The target is a STAS/SEC14 domain-containing protein from Rhodoferax.

Target sequence: MAYTINWERNGAYICYQDRVTFAEFMGAVLEIHADINYITTKYVIHDMLAASELDFSGLDMTAMVAHELGARFTNPGVRPAVVSSDPNMEASTRAFSDLTRLEVGFFSTVAQARAWVTAAPAQ

Starting antibody Fv, numbered sequentially along each chain: VH: EVQLVESGGGLVQPGGSLRLSCAASGFTLGSYVIHWVRQAPGKGLEWVASIFSLIDRTSYADSVKGRFTISADTSKNTAYLQMNSLRAEDTAVYYCARLQFGWFGSVLFMVIDYWGQGTLVTVSS VL: DIQMTQSPSSLSASVGDRVTITCRASQSNIGNFFAWYQQKPGKAPKLLIYSASNLQSGVPSRFSGSRSGTDFTLTISSLQPEDFATYYCQQSESSFGFTFGQGTKVELK

In silico complex, binder last:
Amino acid sequence: MAYTINWERNGAYICYQDRVTFAEFMGAVLEIHADINYITTKYVIHDMLAASELDFSGLDMTAMVAHELGARFTNPGVRPAVVSSDPNMEASTRAFSDLTRLEVGFFSTVAQARAWVTAAPAQ
Amino acid sequence: EVQLVESGGGLVQPGGSLRLSCAASGFTLGSYVIHWVRQAPGKGLEWVASIFSLIDRTSYADSVKGRFTISADTSKNTAYLQMNSLRAEDTAVYYCARLQFGWFGSVLFMVIDYWGQGTLVTVSS
Amino acid sequence: DIQMTQSPSSLSASVGDRVTITCRASQSNIGNFFAWYQQKPGKAPKLLIYSASNLQSGVPSRFSGSRSGTDFTLTISSLQPEDFATYYCQQSESSFGFTFGQGTKVELK
């Protein structure tokens, strides 16, 4: 299995490993959004540091945007963060954030992501 | 087959208005970022405006901000460019273009993969 | 706005020549969303190269692209009569705006 979802007191921490495809990433997102815990979730951390390969061939940006909008109906306050050293993942995250006007954090370490998702949003 | 067809070009006086249409077929227009790109006679390509109607997001080049409005009607699968307060320097062929954001193998890309044939706008006294 | 400066503005070449066109970005902190387009008179542009160095499907292998810092290069290894056209570089940092170079007209000598 390319990912493990770890539910935490105030959020979700997803650890990705080995080869990760776009379908597997979307599978993790769908699983989180469908879980009862998502209603009270404050953050979602996508940790991709253990992934040996990110193969997002078949990326469907439209599907990602549509599903994110639907999930924000349920919980508009979630702070998503991506942890990766992959330049394409950074560029994809920035493009998604730019396209949606949603703040999505991108970090090179889990510690940075955790500091960001627990920080108070700027007024 | 993906197609983009522009229409609504013509001759207009300075200060006038014109509305261009971009009819899409072979894909759902609202699911893509759509651009208007123009080319003055004998000149290069200039980005004008963009719309992503799924999230109601628009953007404009500084040269047209406040004068042009991009919109879409997803029930007609058509994008529009409302051009007001037209100037001689707005004379150009106007292209409708589709942005493709994709990832193939290890390569991430963001390109215009389809262009319409263009429609000519002439702003002249 | 990031400006893209193409060089040369025009050139004349013979069939079989190696042709090189350069595009320079005004800023060094740009991503790799850089493309080359071919445009023939009276026609819409056609994508040749995406992400600086990747050949679009159906484009002849005599076309290639490369990047060194802020310099982007399109090369035609052996010019053919059908390559007589104007070539544009294009850069995008966002889905909602991009910049074209001013164009390079390649004329058959």

All structures and binding changes described here are a model's predictions, not measurements.

## Heavy-chain position 54

What does heavy-chain L54V do?

Prediction: The variant ranks worse than the starting design. Heavy-chain Leu54, in CDR-H2, rests against Val65 on a target helix. The shorter valine only grazes target Val65 and Leu69, suggesting that it lacks the reach.

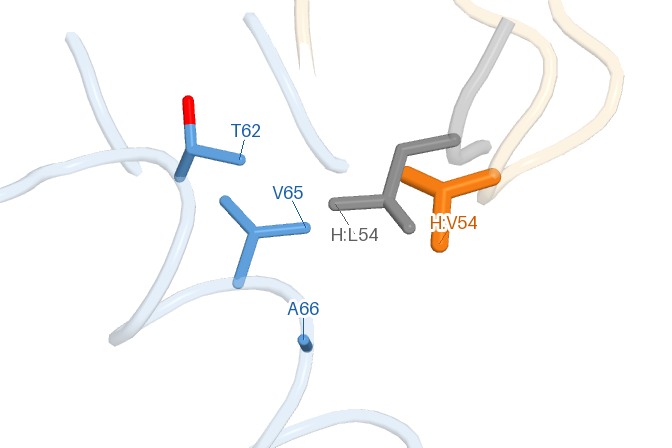
Heavy-chain L54V near target Thr62, Val65 and Ala66, with the old side chain gray, the new one orange and target residues blue. Throughout, dashed lines are the polar contacts of just the one model drawn; the text follows the consensus of the predictions, so the two can differ.

## Heavy-chain positions 52 and 57

How does heavy-chain F52L/R57P fare?

Prediction: Predicted binding is essentially unchanged. Heavy-chain Leu52 keeps target Leu99 but loses Val65, while proline gives up the arginine's salt bridge and hydrogen bond to target Asp98. Removing a positive charge beside target Arg101 may compensate, as may a new hydrogen bond to that residue from the heavy-chain Thr58 backbone.

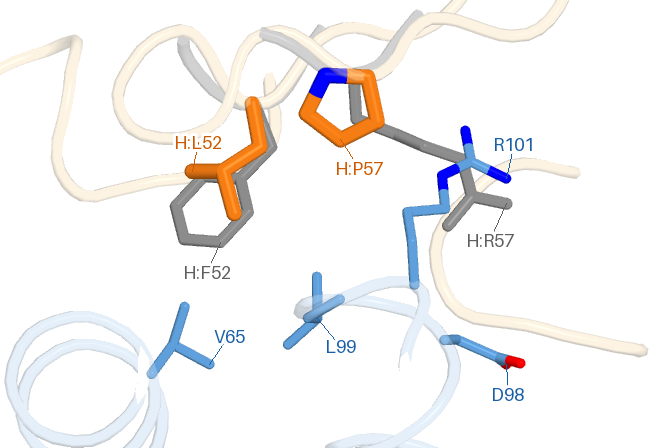
Heavy-chain F52L/R57P with target Val65, Asp98, Leu99 and Arg101.

## Leucines in CDR-H3

What follows from heavy-chain F101L/W103L/V107L?

Prediction: It ranks about level with the start. Replacing heavy-chain Trp103 sacrifices packing against target Leu59, Asn88, Met89 and Ser92. Possibly offsetting this, heavy-chain Leu101 and Leu103 form backbone hydrogen bonds with target Met61 and Gly58, respectively, and heavy-chain Leu107 meets target Asn88.

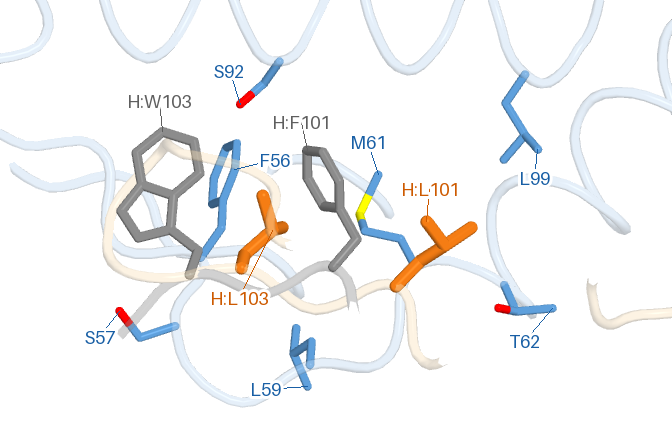
Heavy-chain F101L/W103L with target Phe56, Leu59, Met61 and Ser92.

## Around target Leu99

What happens when heavy-chain F52I/F101R joins light-chain F96N?

Prediction: The variant is far less likely to bind, by the model, which finds no reliable placement for it. The original phenylalanines cover hydrophobic target residues, including Met61, Val65 and Leu99. Charged and polar replacements probably suit that surface poorly, though no single swap can be blamed.

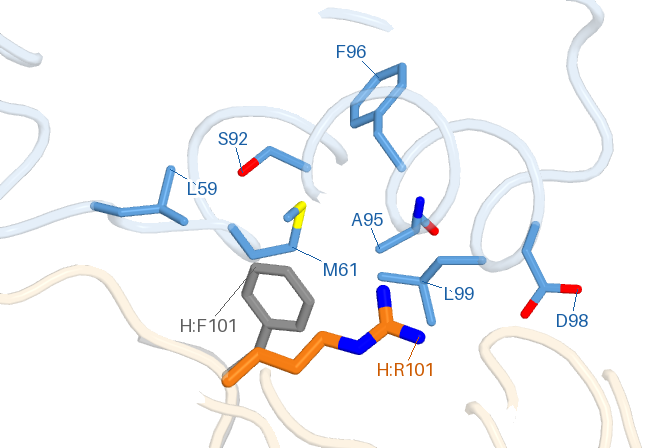
Heavy-chain F101R laid onto the earlier design's pose, near target Leu59, Met61, Ala95 and Leu99.

## Heavy-chain position 101

What does heavy-chain F101L do alone?

Prediction: The ranking hardly moves. Leucine loses target Leu59 but still lies against Met61 and Ala95, so an aromatic ring seems dispensable here.

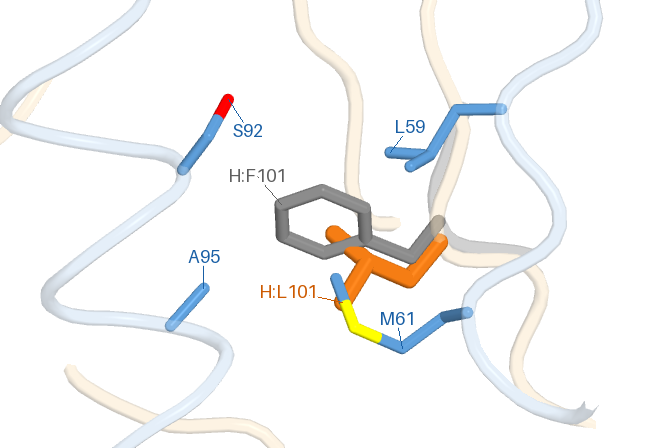
Heavy-chain F101L with target Leu59, Met61 and Ala95.

## Heavy-chain position 108

How does heavy-chain L108F compare?

Prediction: This swap is predicted to strengthen binding and is carried forward. In CDR-H3, leucine touches Ala91 and Ser92 on a target helix. Phenylalanine also reaches target Leu59, Asn88 and Ala95, and its backbone hydrogen-bonds to Asn88. The broader coverage plausibly outweighs a lost hydrogen bond between heavy-chain Gly105 and target Ser57.

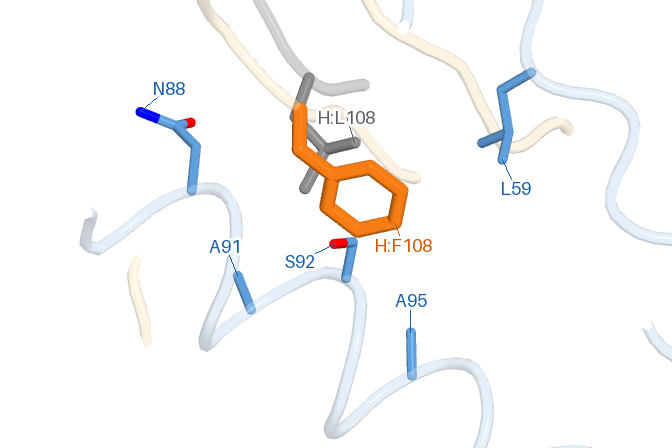
Heavy-chain L108F with target Leu59, Asn88, Ala91, Ser92 and Ala95.

## Heavy-chain positions 52 and 105

What is the effect of heavy-chain F52I/G105H?

Prediction: The variant roughly ties with the best design so far and is not kept. Heavy-chain Ile52 loses the ring's packing against target Val65 and Leu99. The heavy-chain His105 backbone hydrogen-bonds to target Ser57, whereas glycine only brushes target Leu54. These changes may cancel.

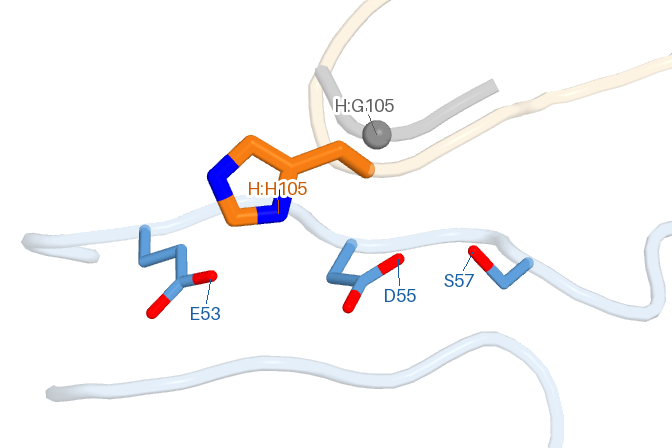
Heavy-chain G105H with target Glu53, Asp55 and Ser57.

## CDR-H3 and CDR-L3

Where does heavy-chain F101M/F108L with light-chain S95G rank?

Prediction: It ranks about the same and is set aside. The pose shifts: heavy-chain Met101 retains only target Leu99, while heavy-chain Leu108 meets target Met61, Ser92 and Ala95. Light-chain Gly95 loses serine's backbone hydrogen bond to target Asp98. The rearrangement may explain why giving up heavy-chain Phe108 costs so little here.

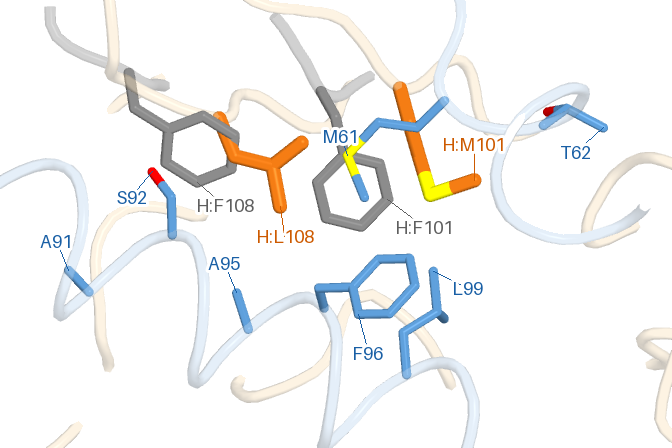
Heavy-chain F101M/F108L with target Met61, Ser92, Ala95 and Leu99.

## Histidines in CDR-H3

What does heavy-chain V107H/F108H do?

Prediction: Predicted binding is sharply reduced, and the model cannot place the antibody with confidence. Heavy-chain Val107 only skims target Asn88, but heavy-chain Phe108 covers a patch including target Leu59, Ala91 and Ala95. Histidine may be too polar there, although the swaps are not tested separately.

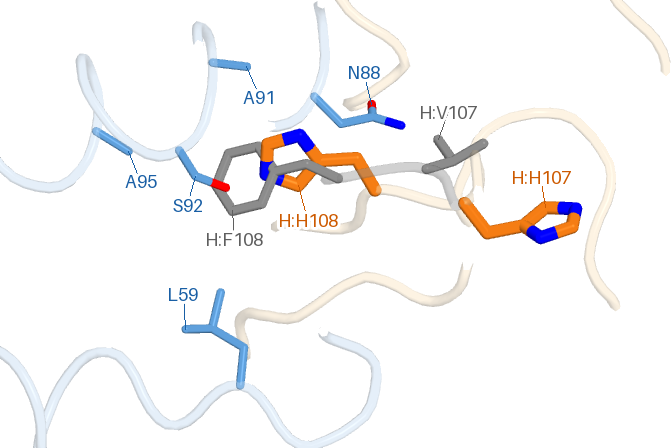
Heavy-chain V107H/F108H with target Leu59, Asn88, Ala91 and Ala95.

## CDR-H1 and CDR-L3

How does heavy-chain V33W fare with light-chain S95Y/F96Y?

Prediction: The combination is predicted to destabilize the complex greatly, and no dependable pose emerges. Beforehand, heavy-chain Val33 grazes target Leu99, light-chain Phe96 packs against it, and the light-chain Ser95 backbone bonds to target Asp98. Enlarging all these side chains may crowd the area.

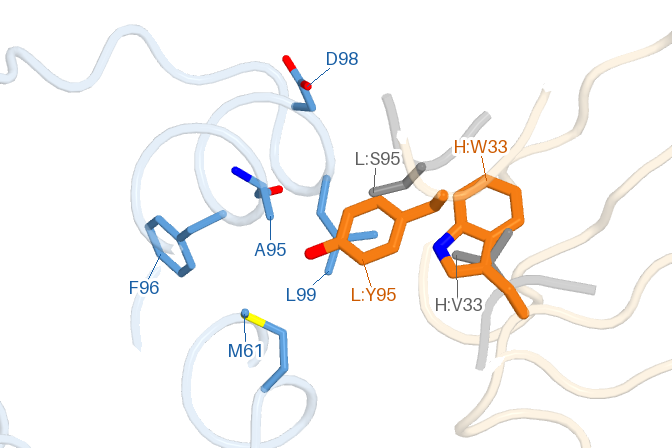
Heavy-chain V33W and light-chain S95Y with target Met61, Asp98 and Leu99.

## Light-chain position 93

What comes of light-chain E93F?

Prediction: Predicted binding is improved, making this the best design so far. Neither residue at this CDR-L3 position touches the target steadily. Heavy-chain Leu54 gains packing against target Leu69, but the contacts do not clearly explain the result.

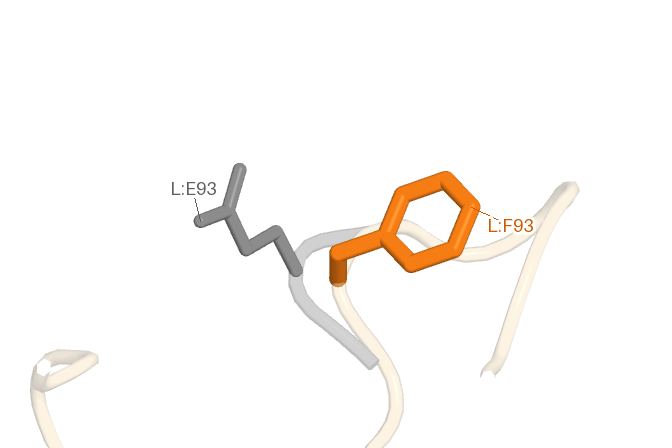
Light-chain E93F, with no target residue close enough to draw.

## Heavy-chain positions 55 and 57

How does heavy-chain I55T/R57I compare?

Prediction: The variant ranks better, and both swaps are kept. Heavy-chain Ile55 lies against target Leu99 and Arg101; threonine instead meets target Leu69 and Leu99 and hydrogen-bonds to the Leu99 backbone. Heavy-chain Ile57 loses arginine's bond to the target Asp98 backbone but packs against Leu99 and Arg101, probably easing repulsion with the latter. Light-chain Phe93 also now engages target Arg94, and light-chain Ser95 gains a hydrogen bond to target Asp98. Either swap could be responsible.

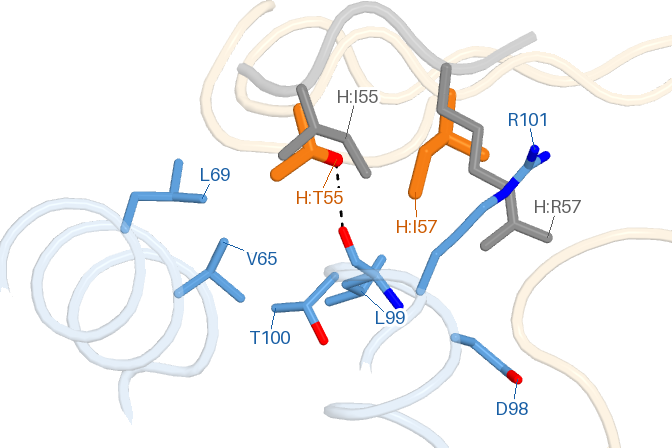
Heavy-chain I55T/R57I with target Leu69, Asp98, Leu99 and Arg101.

## Phenylalanines on both chains

What happens with heavy-chain F101I/F104S plus light-chain F93Y?

Prediction: By the model, this variant is more likely to bind, and all three swaps carry forward. Heavy-chain Ile101 keeps target Met61 but loses Ala95 and Leu99. Heavy-chain Ser104 and light-chain Tyr93 preserve their predecessors' contacts, faint with target Ser57 and steady with target Arg94, respectively.

The shared benefit may be indirect. Heavy-chain Trp103 gains packing and a hydrogen bond with target Ser92, and heavy-chain Gly105 pairs backbones with target Phe56, although heavy-chain Phe108 loses some packing.

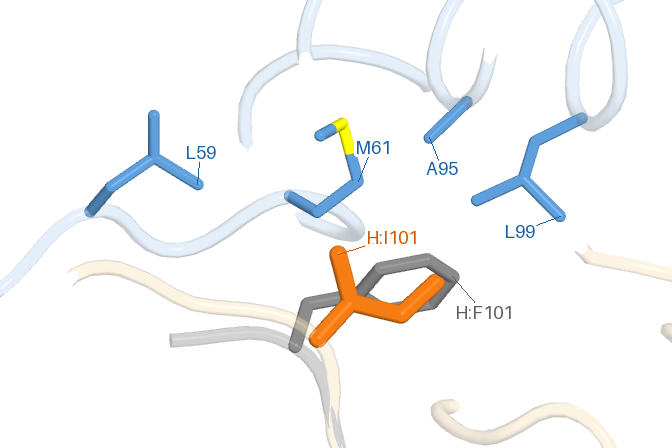
Heavy-chain F101I with target Leu59, Met61, Ala95 and Leu99.

## Tyrosine at heavy-chain position 108

What does heavy-chain F108Y change?

Prediction: Predicted binding holds about steady, so phenylalanine stays. Both rings sit against target Asn88, Ala91 and Ser92, and the added hydroxyl finds no hydrogen-bond partner on the target.

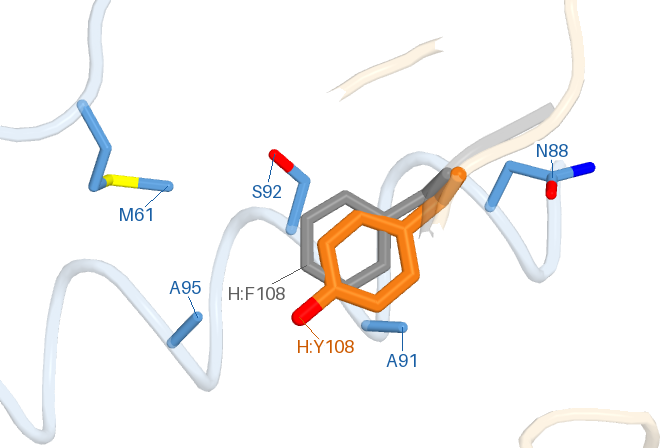
Heavy-chain F108Y with target Asn88, Ala91 and Ser92.

## Heavy-chain positions 55 and 105

What results from heavy-chain T55L/G105W?

Prediction: The pair is predicted to weaken binding greatly. Heavy-chain Leu55 packs against target Val65, Leu69 and Thr100 but lacks the hydroxyl that bonds to the Leu99 backbone. Heavy-chain Trp105 keeps glycine's backbone bonds. Hydrogen bonds also disappear from heavy-chain Trp103 to target Ser92 and from the light-chain Ser95 backbone to target Asp98. Together, these polar losses may explain the drop.

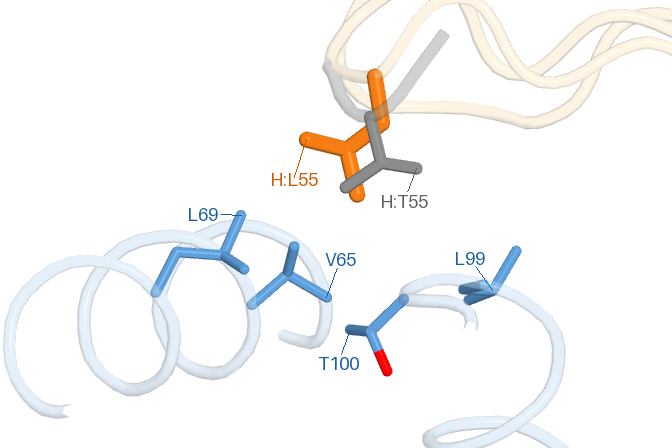
Heavy-chain T55L with target Val65, Leu69, Leu99 and Thr100.

## The ring at light-chain position 93

How does light-chain Y93F fare?

Prediction: It ranks about level with the best design so far, and tyrosine stays. Either residue packs against target Arg94 and hydrogen-bonds to it through the backbone, so the hydroxyl appears unnecessary.

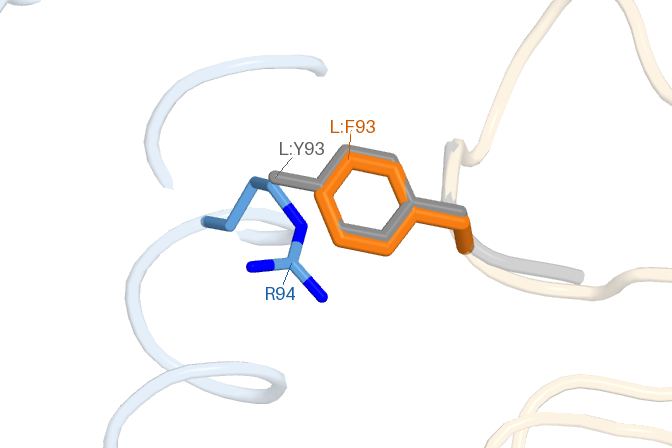
Light-chain Y93F with target Arg94.

## What the predictions favor

The overall best design ranks far better than the start and has a confidently predicted interface. It carries heavy-chain I55T/R57I/F101I/F104S/L108F and light-chain E93Y.

Final sequence: VH: EVQLVESGGGLVQPGGSLRLSCAASGFTLGSYVIHWVRQAPGKGLEWVASIFSLTDITSYADSVKGRFTISADTSKNTAYLQMNSLRAEDTAVYYCARLQIGWSGSVFFMVIDYWGQGTLVTVSS VL: DIQMTQSPSSLSASVGDRVTITCRASQSNIGNFFAWYQQKPGKAPKLLIYSASNLQSGVPSRFSGSRSGTDFTLTISSLQPEDFATYYCQQSYSSFGFTFGQGTKVELK

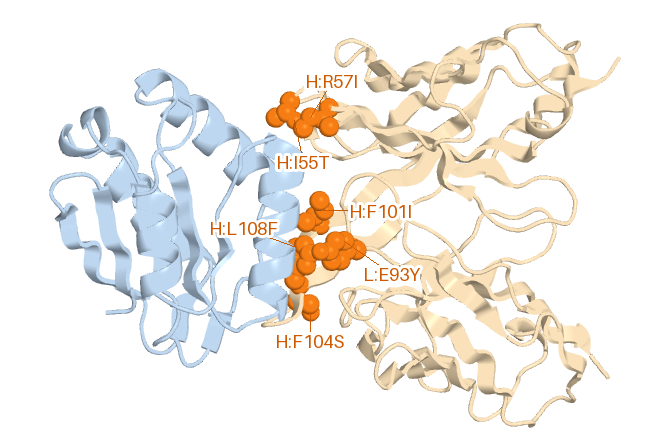
The final complex, with the target pale blue, the binder pale orange and side chains that differ from the start as orange spheres.

In CDR-H3, the predictions favor hydrophobic coverage. Heavy-chain Trp103 spans target Phe56, Leu59 and the helix around Met89, while phenylalanine or tyrosine at heavy-chain 108 covers target Asn88, Ala91 and Ser92. Leucine can stand in at either position in some combinations. Heavy-chain 101, near target Met61, accepts several nonpolar side chains.

Along target Val65, Leu69, Leu99 and Arg101, the favored set is heavy-chain Leu54, a small hydrogen-bonding Thr55 and an uncharged Ile57. The light chain adds an aromatic residue at 93 beside target Arg94, with light-chain Ser95 bonding to target Asp98 and light-chain Phe96 covering target Leu99.

The predictions argue against shortening heavy-chain 54 to valine. On the evidence of combined swaps only, they also discourage charged or strongly polar residues at heavy-chain 101 and 108 or light-chain 96, extra bulk around target Asp98 and Leu99, and enlarging heavy-chain Thr55 and Gly105 together.